The target is 30S ribosomal protein S20 from Rubrivirga, a small protein of the bacterial ribosome; the sequence shown may be only one domain of it.

Target sequence: MPQHKSAAKRVRQDAKRRLRNRYQKVRLRTLVKEIQSETDPADAQAKLNAAKAQIDRLAGRRVVHPNTAARVKSQLERHVQTLG

The binder is a nanobody, a single antibody domain that reaches its target mainly through three loops, CDR1 to CDR3.

Starting nanobody: QVQLVETGGGLVQAGGSLRLSCAASGRDFTPNLMAWFRQAPGTEREFVALISYDGRTRYADSVKGRFVISRDNDKNMAYLQMNSLKSEDTAIYYCGAALFDDDDDGTLEDYYDYWGQGTQVTVSS

The predicted pose of the binder on its target:
């Protein structure tokens, strides 16, 4: 059944995509934790700039929901501002 | 720093109800995903329910129709209303929080970076 083969291919491709997306999210979460633990304002700002770029990239690829991306960026910006 | 504190656990008879609360605190922290997991003696921590900032929910099959997760974003609170409790629901219940949401990966324990210390729920027959 051609439809059956297409469904099986889609399941395998979805599984690969989910694993790749999970890996990218784990890496981003690590960077966010580093920002949250950083005490030097210049280093925190540099990490924030890298995190915002990655968040935007993942939101554009629909790995991260756009509303979630906006909330996280705003939260990190406020955090870094408190450092000084 | 992020802190999660669970309250509302206790002893309840089978068929009864209990409501758990989880308070998330921390400067400039708004978790986009909150969840309840539970752990009975001799088992691994298992997924119970999750809720996103926008109100999307997912439940373990074993609790569907009996448990309701909710949250109050203004107070950074999550709640678990547990109805029709069974002895199998006896466990320590843990609140987890994550900065990003994912309805599928959020059913996995290692998705969450912040955990509370847990609250005991005991259902007696």
């Amino acid at each position: 059944m051609p439809q059956h083969k297409s469904a099986a291919k889609r399941v395998r491709q979805d599984a690969k995509r989910r694993l790749r997306n999970r890996y990218q999210k784990v890496r981003l979460r690590t960077l966010v934790k580093e920002i949250q633990s950083e005490t030097d304002p210049a280093d925190a700002q540099a990490k924030l700039n890298a995190a915002k770029a990655q968040i935007d990239r993942l939101a554009g690829r629909r790995v991260v929901h756009p509303n979630t991306a906006a909330r996280v960026k705003s939260q990190l910006e406020r955090h870094v501002q408190t450092l000084g | 720093q992020v802190q999660l504190v669970e309250t509302g656990g206790g002893l309840v008879q089978a068929g009864g109800s209990l409501r758990l609360s989880c308070a998330a605190s921390g400067r400039d922290f708004t978790p986009n995903l909150m969840a309840w997991f539970r752990q009975a003696p001799g088992t691994e921590r298992e997924f119970v329910a999750l809720i996103s900032y926008d109100g999307r929910t997912r439940y373990a099959d074993s609790v569907k129709g009996r448990f309701v997760i909710s949250r109050d974003n203004d107070k950074n609170m999550a709640y678990l209303q547990m109805n029709s409790l069974k002895s199998e629901d006896t466990a320590i219940y843990y609140c987890g929080a994550a900065l990003f949401d994912d309805d599928d990966d959020g059913t996995l324990e290692d998705y969450y970076d912040y955990w509370g210390q847990g609250t005991q729920v005991t259902v007696s027959s």

Numbering is sequential along each chain, not an antibody scheme.

The site lies mostly on helices, with a short loop at Val64 and His65. It is strongly basic: Arg22, Lys25, Arg29, Lys33, Arg71 and Arg78 all sit there. Among them is a nonpolar patch of Leu28, Val32, Ile55, Val64 and Val72, and polar Gln36, Thr68 and Gln75 lie close by. In the starting model, binder Phe100 in CDR3 covers the nonpolar patch, while several binder aspartates face the basic residues.

Structures and outcomes alike are computed, not measured: each verdict reflects how a structure prediction model rates the interface. Whether any of these designs really binds is unknown.

## Candidate 1: Asp28Thr/Phe100Ile

This candidate pairs Asp28Thr in CDR1 with Phe100Ile in CDR3, and the modelled interface stays about level, so the starting design remains the best design so far. Asp28 pairs with target Arg78 through a salt bridge and hydrogen-bonds to Gln75 through its backbone; Thr28 keeps no steady contact. Phe100 touches Leu28, Arg29, Ile55, Val64 and Val72, whereas Ile100 holds only Leu28, Arg29 and Val72. Binder Asp105 gains a salt bridge with Lys25, which may offset some of the loss, though the pair cannot show what each edit contributes.

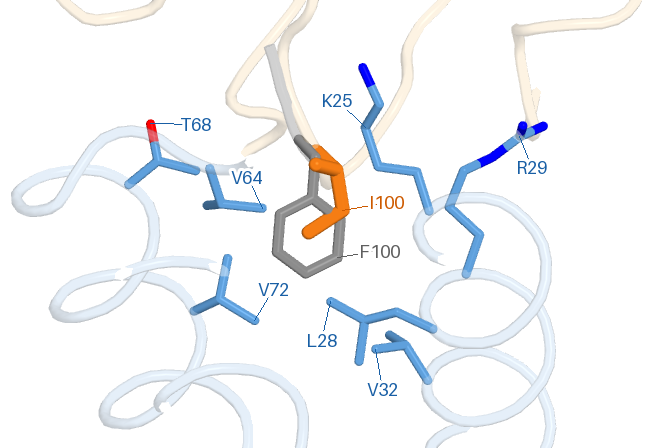
Close-up of Phe100Ile, with the old side chain gray, the new one orange and target residues, including Leu28, Arg29 and Val72, blue. Only one of the repeated predictions is pictured each time, with dashes for its possible hydrogen bonds; the discussion ignores those that don't recur across predictions.

## Candidate 2: Asp105Thr

Asp105Thr, in CDR3, also leaves the modelled interface about where it was, and the edit is not carried forward. In the starting design Asp105 rests against target Arg22 without forming a salt bridge. Thr105 makes only slight contact there, while binder Phe100 adds contact with Val32. Asp105 seems to contribute little in this setting, so removing its charge may cost little.

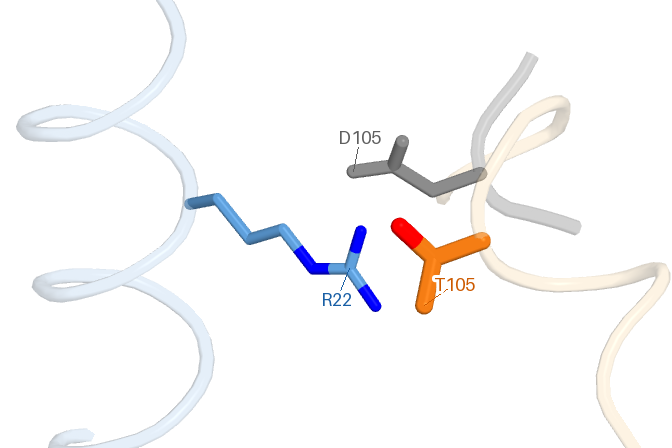
Close-up of Asp105Thr beside target Arg22.

## Candidate 3: Leu99Phe

With Leu99Phe, in CDR3, the modelled interface improves, and this becomes the best design so far. Leu99 sits against target Val32 and Val72. Phe99 keeps Val32, gives up Val72 and reaches Lys33, Gln36 and Gln75. Elsewhere, Asp105 forms a salt bridge with Lys25 and the backbone of Asp28 bonds to Gln36, though Tyr114 loses its own hydrogen bond to Gln36. The larger aromatic side chain probably helps by covering more of the surface.

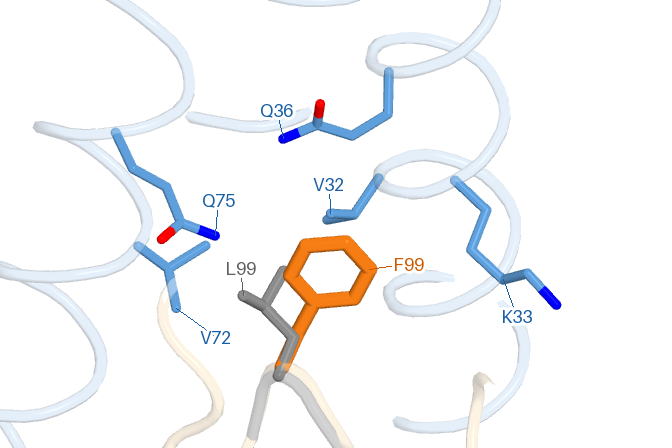
Close-up of Leu99Phe with target Val32, Lys33, Gln36, Val72 and Gln75.

## Candidate 4: Thr30Tyr/Tyr112Glu

Thr30Tyr in CDR1 and Tyr112Glu in CDR3 are tried together, and the modelled interface deteriorates sharply; neither edit is kept. Thr30 had a backbone hydrogen bond to target Gln75, and Tyr112 made only marginal contact with Arg29. The model places neither new side chain reliably. The bulk of Tyr30 may be hard to fit, but the pair leaves the blame open.

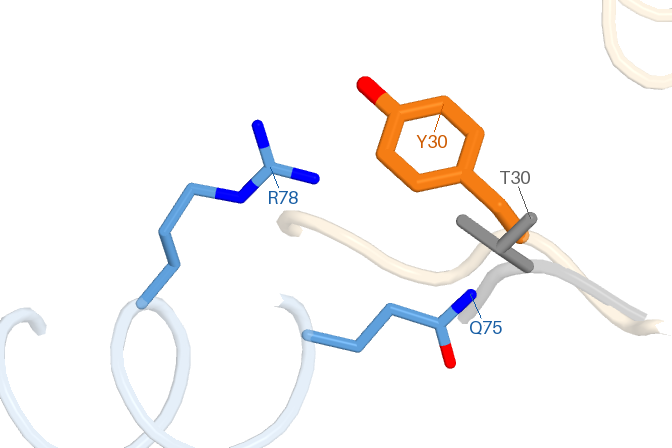
Close-up of Thr30Tyr near target Gln75 and Arg78.

## Candidate 5: Phe100Val/Asp102Arg

Two CDR3 edits, Phe100Val and Asp102Arg, arrive together, and the modelled interface deteriorates sharply, leaving the best design so far unchanged. Phe100 covers Leu28, Arg29, Val32, Ile55, Val64 and Val72, and Asp102 forms a salt bridge with Lys25. Neither replacement settles into a dependable position. Arg102 would put positive charge where the target is already positive, a likely source of trouble, but the loss of the aromatic ring could matter as much.

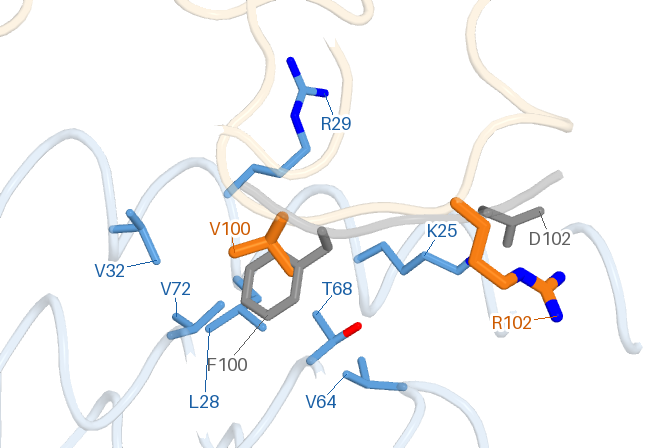
Close-up of Phe100Val and Asp102Arg with target residues including Lys25, Leu28, Val32 and Val72.

## Candidate 6: Tyr111Glu

For Tyr111Glu, in CDR3, the modelled interface deteriorates sharply, and Tyr111 stays. Tyr111 lies against target Arg29 and hydrogen-bonds to it through its backbone. Glu111 instead forms a salt bridge with Arg22, but the contacts with Arg29 go, as do the Asp101 bond to Thr68 and the Asp28 backbone bond to Gln36. One new charge pair apparently does not repay the lost aromatic contact and the disturbance around it.

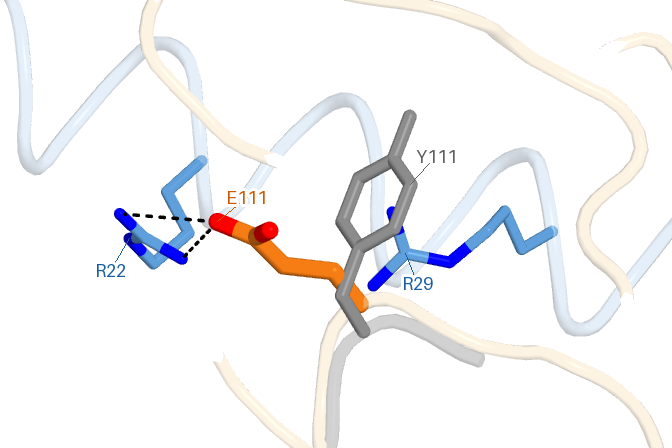
Close-up of Tyr111Glu with target Arg22 and Arg29.

## Candidate 7: Asp28Thr

Asp28Thr returns, this time alone and alongside Phe99; the modelled interface improves, and the edit joins the best design so far. Here Asp28 touches His79 and bonds to Gln36 through its backbone, no longer pairing with Arg78. Thr28 hydrogen-bonds to both Gln36 and His79 and rests against Arg78 and His79. A small, polar, uncharged side chain seems to suit this mixed corner.

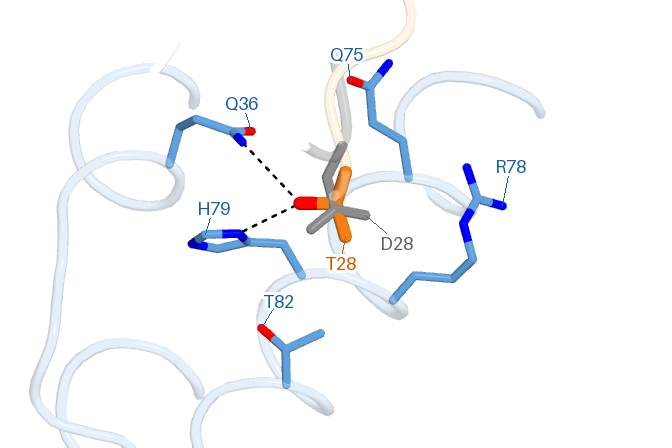
Close-up of Asp28Thr with target Gln36, Gln75, Arg78, His79 and Thr82.

## Candidate 8: Tyr53Phe/Asp113Thr

Tyr53Phe in CDR2 and Asp113Thr in CDR3 are combined; the modelled interface deteriorates, and both are dropped. Phe53 still sits against target Arg71, as Tyr53 did. Asp113, however, has a salt bridge with Arg29 and both a backbone bond and side-chain contact with Lys33, and Thr113 holds none of these steadily. Thr28 also loses its hydrogen bonds. Losing a negative charge between two basic residues is a plausible cause, though the pair does not prove it.

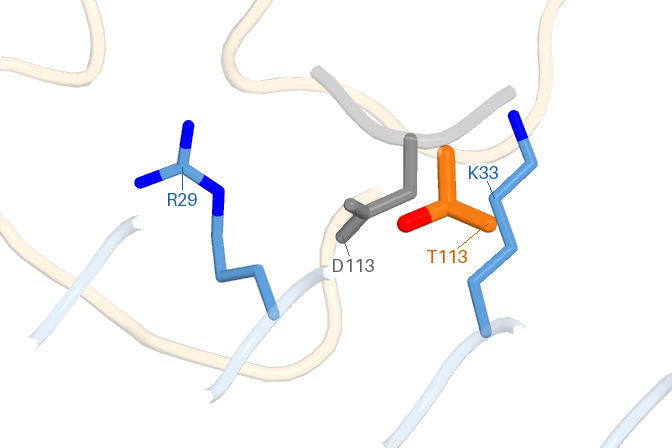
Close-up of Asp113Thr with target Arg29 and Lys33.

## Candidate 9: Asn32Trp

Asn32Trp, in CDR1, makes the modelled interface deteriorate sharply, so Asn32 remains. Asn32 sits against target Thr68 and hydrogen-bonds to Arg71. Trp32 has no position the model trusts. The likely problem is size: a small polar side chain fits here, and a large aromatic one may not.

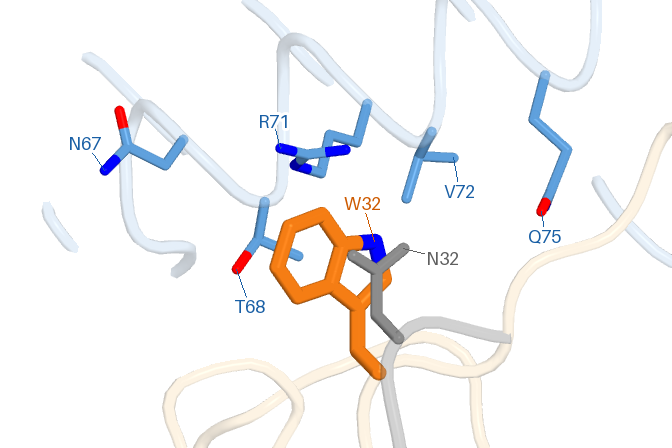
Close-up of Asn32Trp with target Asn67, Thr68, Arg71, Val72 and Gln75.

## Candidate 10: Phe100Tyr

Phe100Tyr, in CDR3, differs from the original by a single hydroxyl, yet the modelled interface deteriorates sharply and Phe100 is retained. Tyr100 keeps Leu28, Arg29 and Val64 but loses Val32, Ile55 and Val72. Thr28 and Phe99 also lose contacts. Placing a polar group in a largely nonpolar patch probably explains much of this.

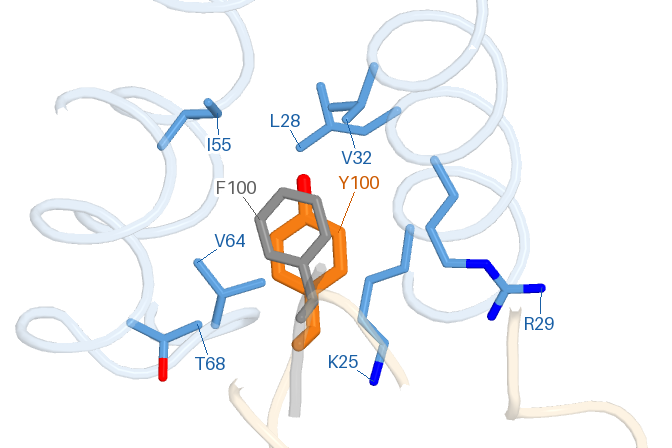
Close-up of Phe100Tyr with target residues including Leu28, Arg29, Val32, Ile55 and Val64.

## Candidate 11: Phe99Asn/Asp110Gln

Phe99Asn and Asp110Gln, both in CDR3, come as a pair; the modelled interface improves, and both enter the best design so far. Phe99 covers Val32, Lys33, Gln36 and Gln75. Asn99 keeps Val32 and hydrogen-bonds to Gln36 and Gln75, so polar matching may replace the lost coverage. Position 110 bonds to Arg29 through its backbone both before and after. Thr30 gains contact with Gln75 and a hydrogen bond to Arg78, and Tyr114 regains its bond to Gln36. The edits are not separated, so the gain belongs to the pair.

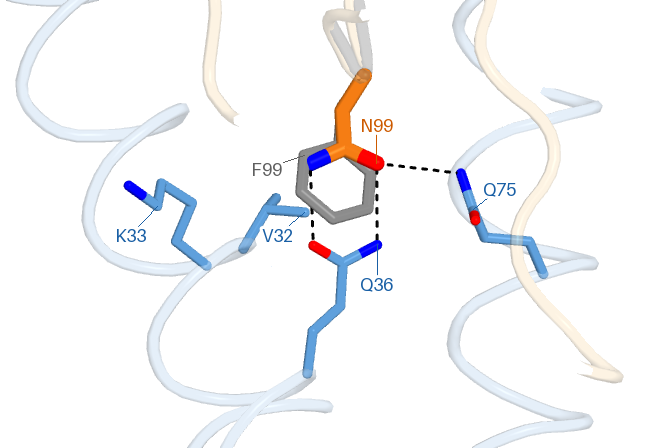
Close-up of Phe99Asn with target Val32, Lys33, Gln36 and Gln75.

## Candidate 12: Thr30Val/Asp54Ser

Thr30Val in CDR1 and Asp54Ser in CDR2 together make the modelled interface deteriorate, and neither is adopted. Val30 keeps the backbone bond to Gln75 but loses the hydrogen bond to Arg78. Asp54 has a salt bridge with Arg71; Ser54 has no steady contact. Both edits remove polar or charged partners from arginines, a reasonable explanation that cannot be divided between them.

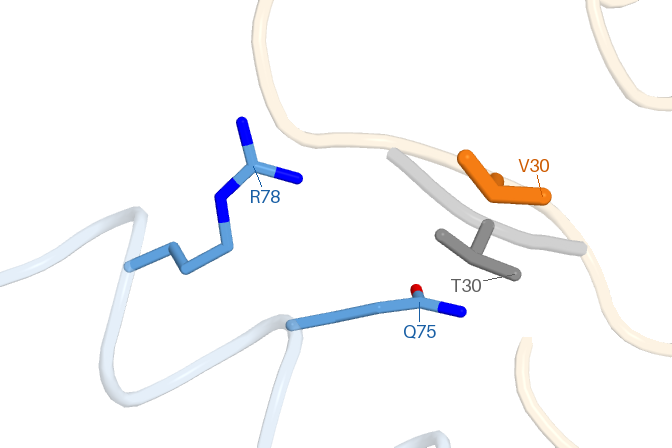
Close-up of Thr30Val with target Gln75 and Arg78.

## Candidate 13: Thr28Val/Tyr114Gly

With Thr28Val in CDR1 and Tyr114Gly in CDR3, the modelled interface deteriorates sharply, and the best design so far stands. Thr28 rests against Arg78 and His79, while Val28 only grazes Gln75. Tyr114 contacts and hydrogen-bonds to Gln36; Gly114, with no side chain, offers nothing steady in return. Either loss could contribute.

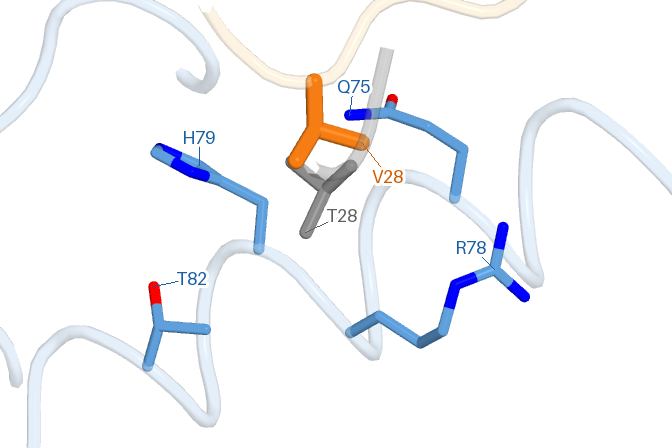
Close-up of Thr28Val with target Gln75, Arg78, His79 and Thr82.

## Candidate 14: Asp102Gly

Asp102Gly, in CDR3, is tested alone, and the modelled interface deteriorates sharply; Asp102 stays. Its salt bridge with target Lys25 shrinks to a faint contact. Phe100 gains Thr68, but Thr30 loses its side-chain contacts with Gln75 and Arg78. The missing negative charge is the simplest explanation, although glycine may also loosen the loop.

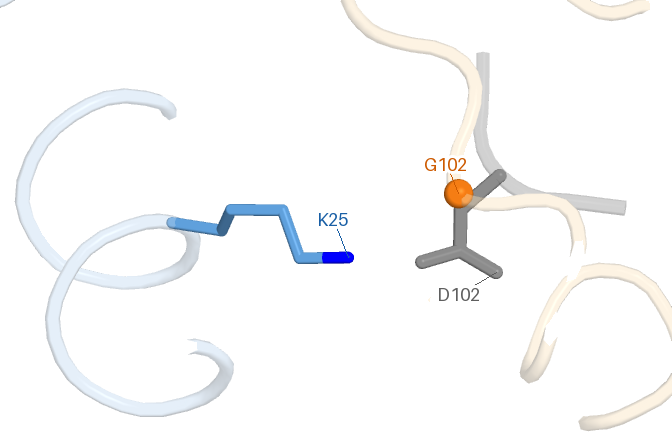
Close-up of Asp102Gly beside target Lys25.

## Candidate 15: Asp102Val

Asp102Val tries a nonpolar side chain at the same place, and again the modelled interface deteriorates sharply, so Asp102 is kept. The salt bridge with Lys25 is gone, and the model gives Val102 no reliable placement. Valine has bulk but no charge to answer the lysine, which fits the result for glycine.

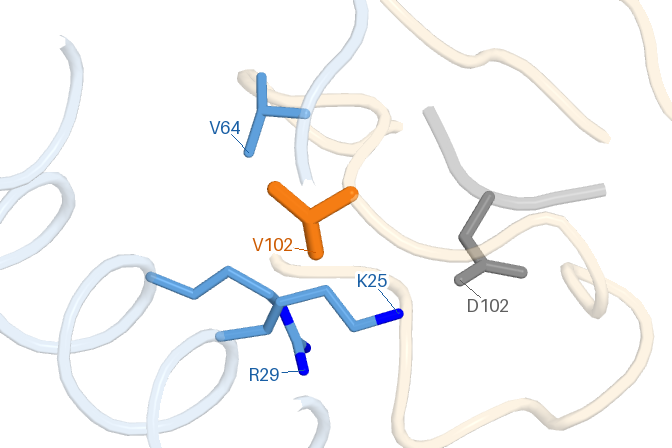
Close-up of Asp102Val, laid onto the earlier design's pose, with target Lys25, Arg29 and Val64.

## Candidate 16: Tyr53Lys/Asp105Ala

Tyr53Lys in CDR2 and Asp105Ala in CDR3 are joined, and the modelled interface deteriorates sharply; neither is retained. Tyr53 sits against Arg71, and Asp105 now has a salt bridge with Lys25. Neither new side chain is placed with confidence. Lys53 brings positive charge towards an arginine while Ala105 removes a negative one, so both edits may work against this basic surface.

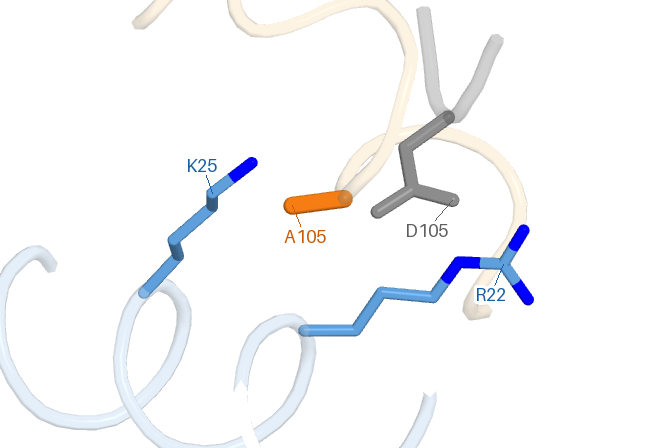
Close-up of Asp105Ala with target Arg22 and Lys25.

## The best design overall

The best design overall is the one from candidate 11. It carries Asp28Thr, Leu99Asn and Asp110Gln relative to the start, and its modelled interface is improved by a large margin.

Final nanobody: QVQLVETGGGLVQAGGSLRLSCAASGRTFTPNLMAWFRQAPGTEREFVALISYDGRTRYADSVKGRFVISRDNDKNMAYLQMNSLKSEDTAIYYCGAANFDDDDDGTLEQYYDYWGQGTQVTVSS

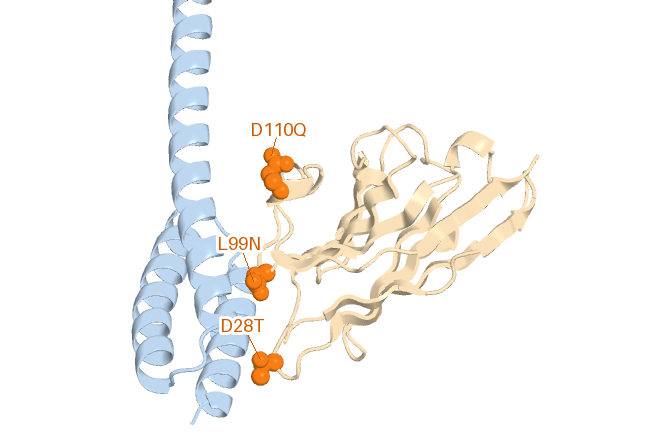
The whole final complex, target pale blue and binder pale orange, with the side chains that differ from the start as orange spheres.

## What this target wants from a binder

The predictions favor a nonpolar aromatic anchor ringed by negative and small polar side chains. Phe100 is the anchor, over Leu28, Arg29, Val32, Val64 and Val72. Tyrosine alone does badly there; isoleucine holds level and valine fails, but each was tried with another edit.

Asp102, facing Lys25, is the clearest charge requirement: glycine and valine each fail alone. Asp54 near Arg71 and Asp113 near Arg29 and Lys33 look useful too, on paired evidence. Asp105 depends on context: threonine was tolerated before its salt bridge with Lys25 formed, and alanine was tried later only beside Tyr53Lys.

In CDR1, position 28 favors threonine, although its benefit appeared only after position 99 had changed. Asn32 should stay small and polar, and Thr30 is best left alone. Position 99 accepts more than one solution, with phenylalanine improving on leucine and asparagine then doing better alongside Asp110Gln. Tyr111 should remain aromatic rather than acidic, and Tyr114 is worth keeping for Gln36.

Above all, avoid adding positive charge against this basic surface, putting polar groups into the nonpolar patch, or forcing bulk into CDR1.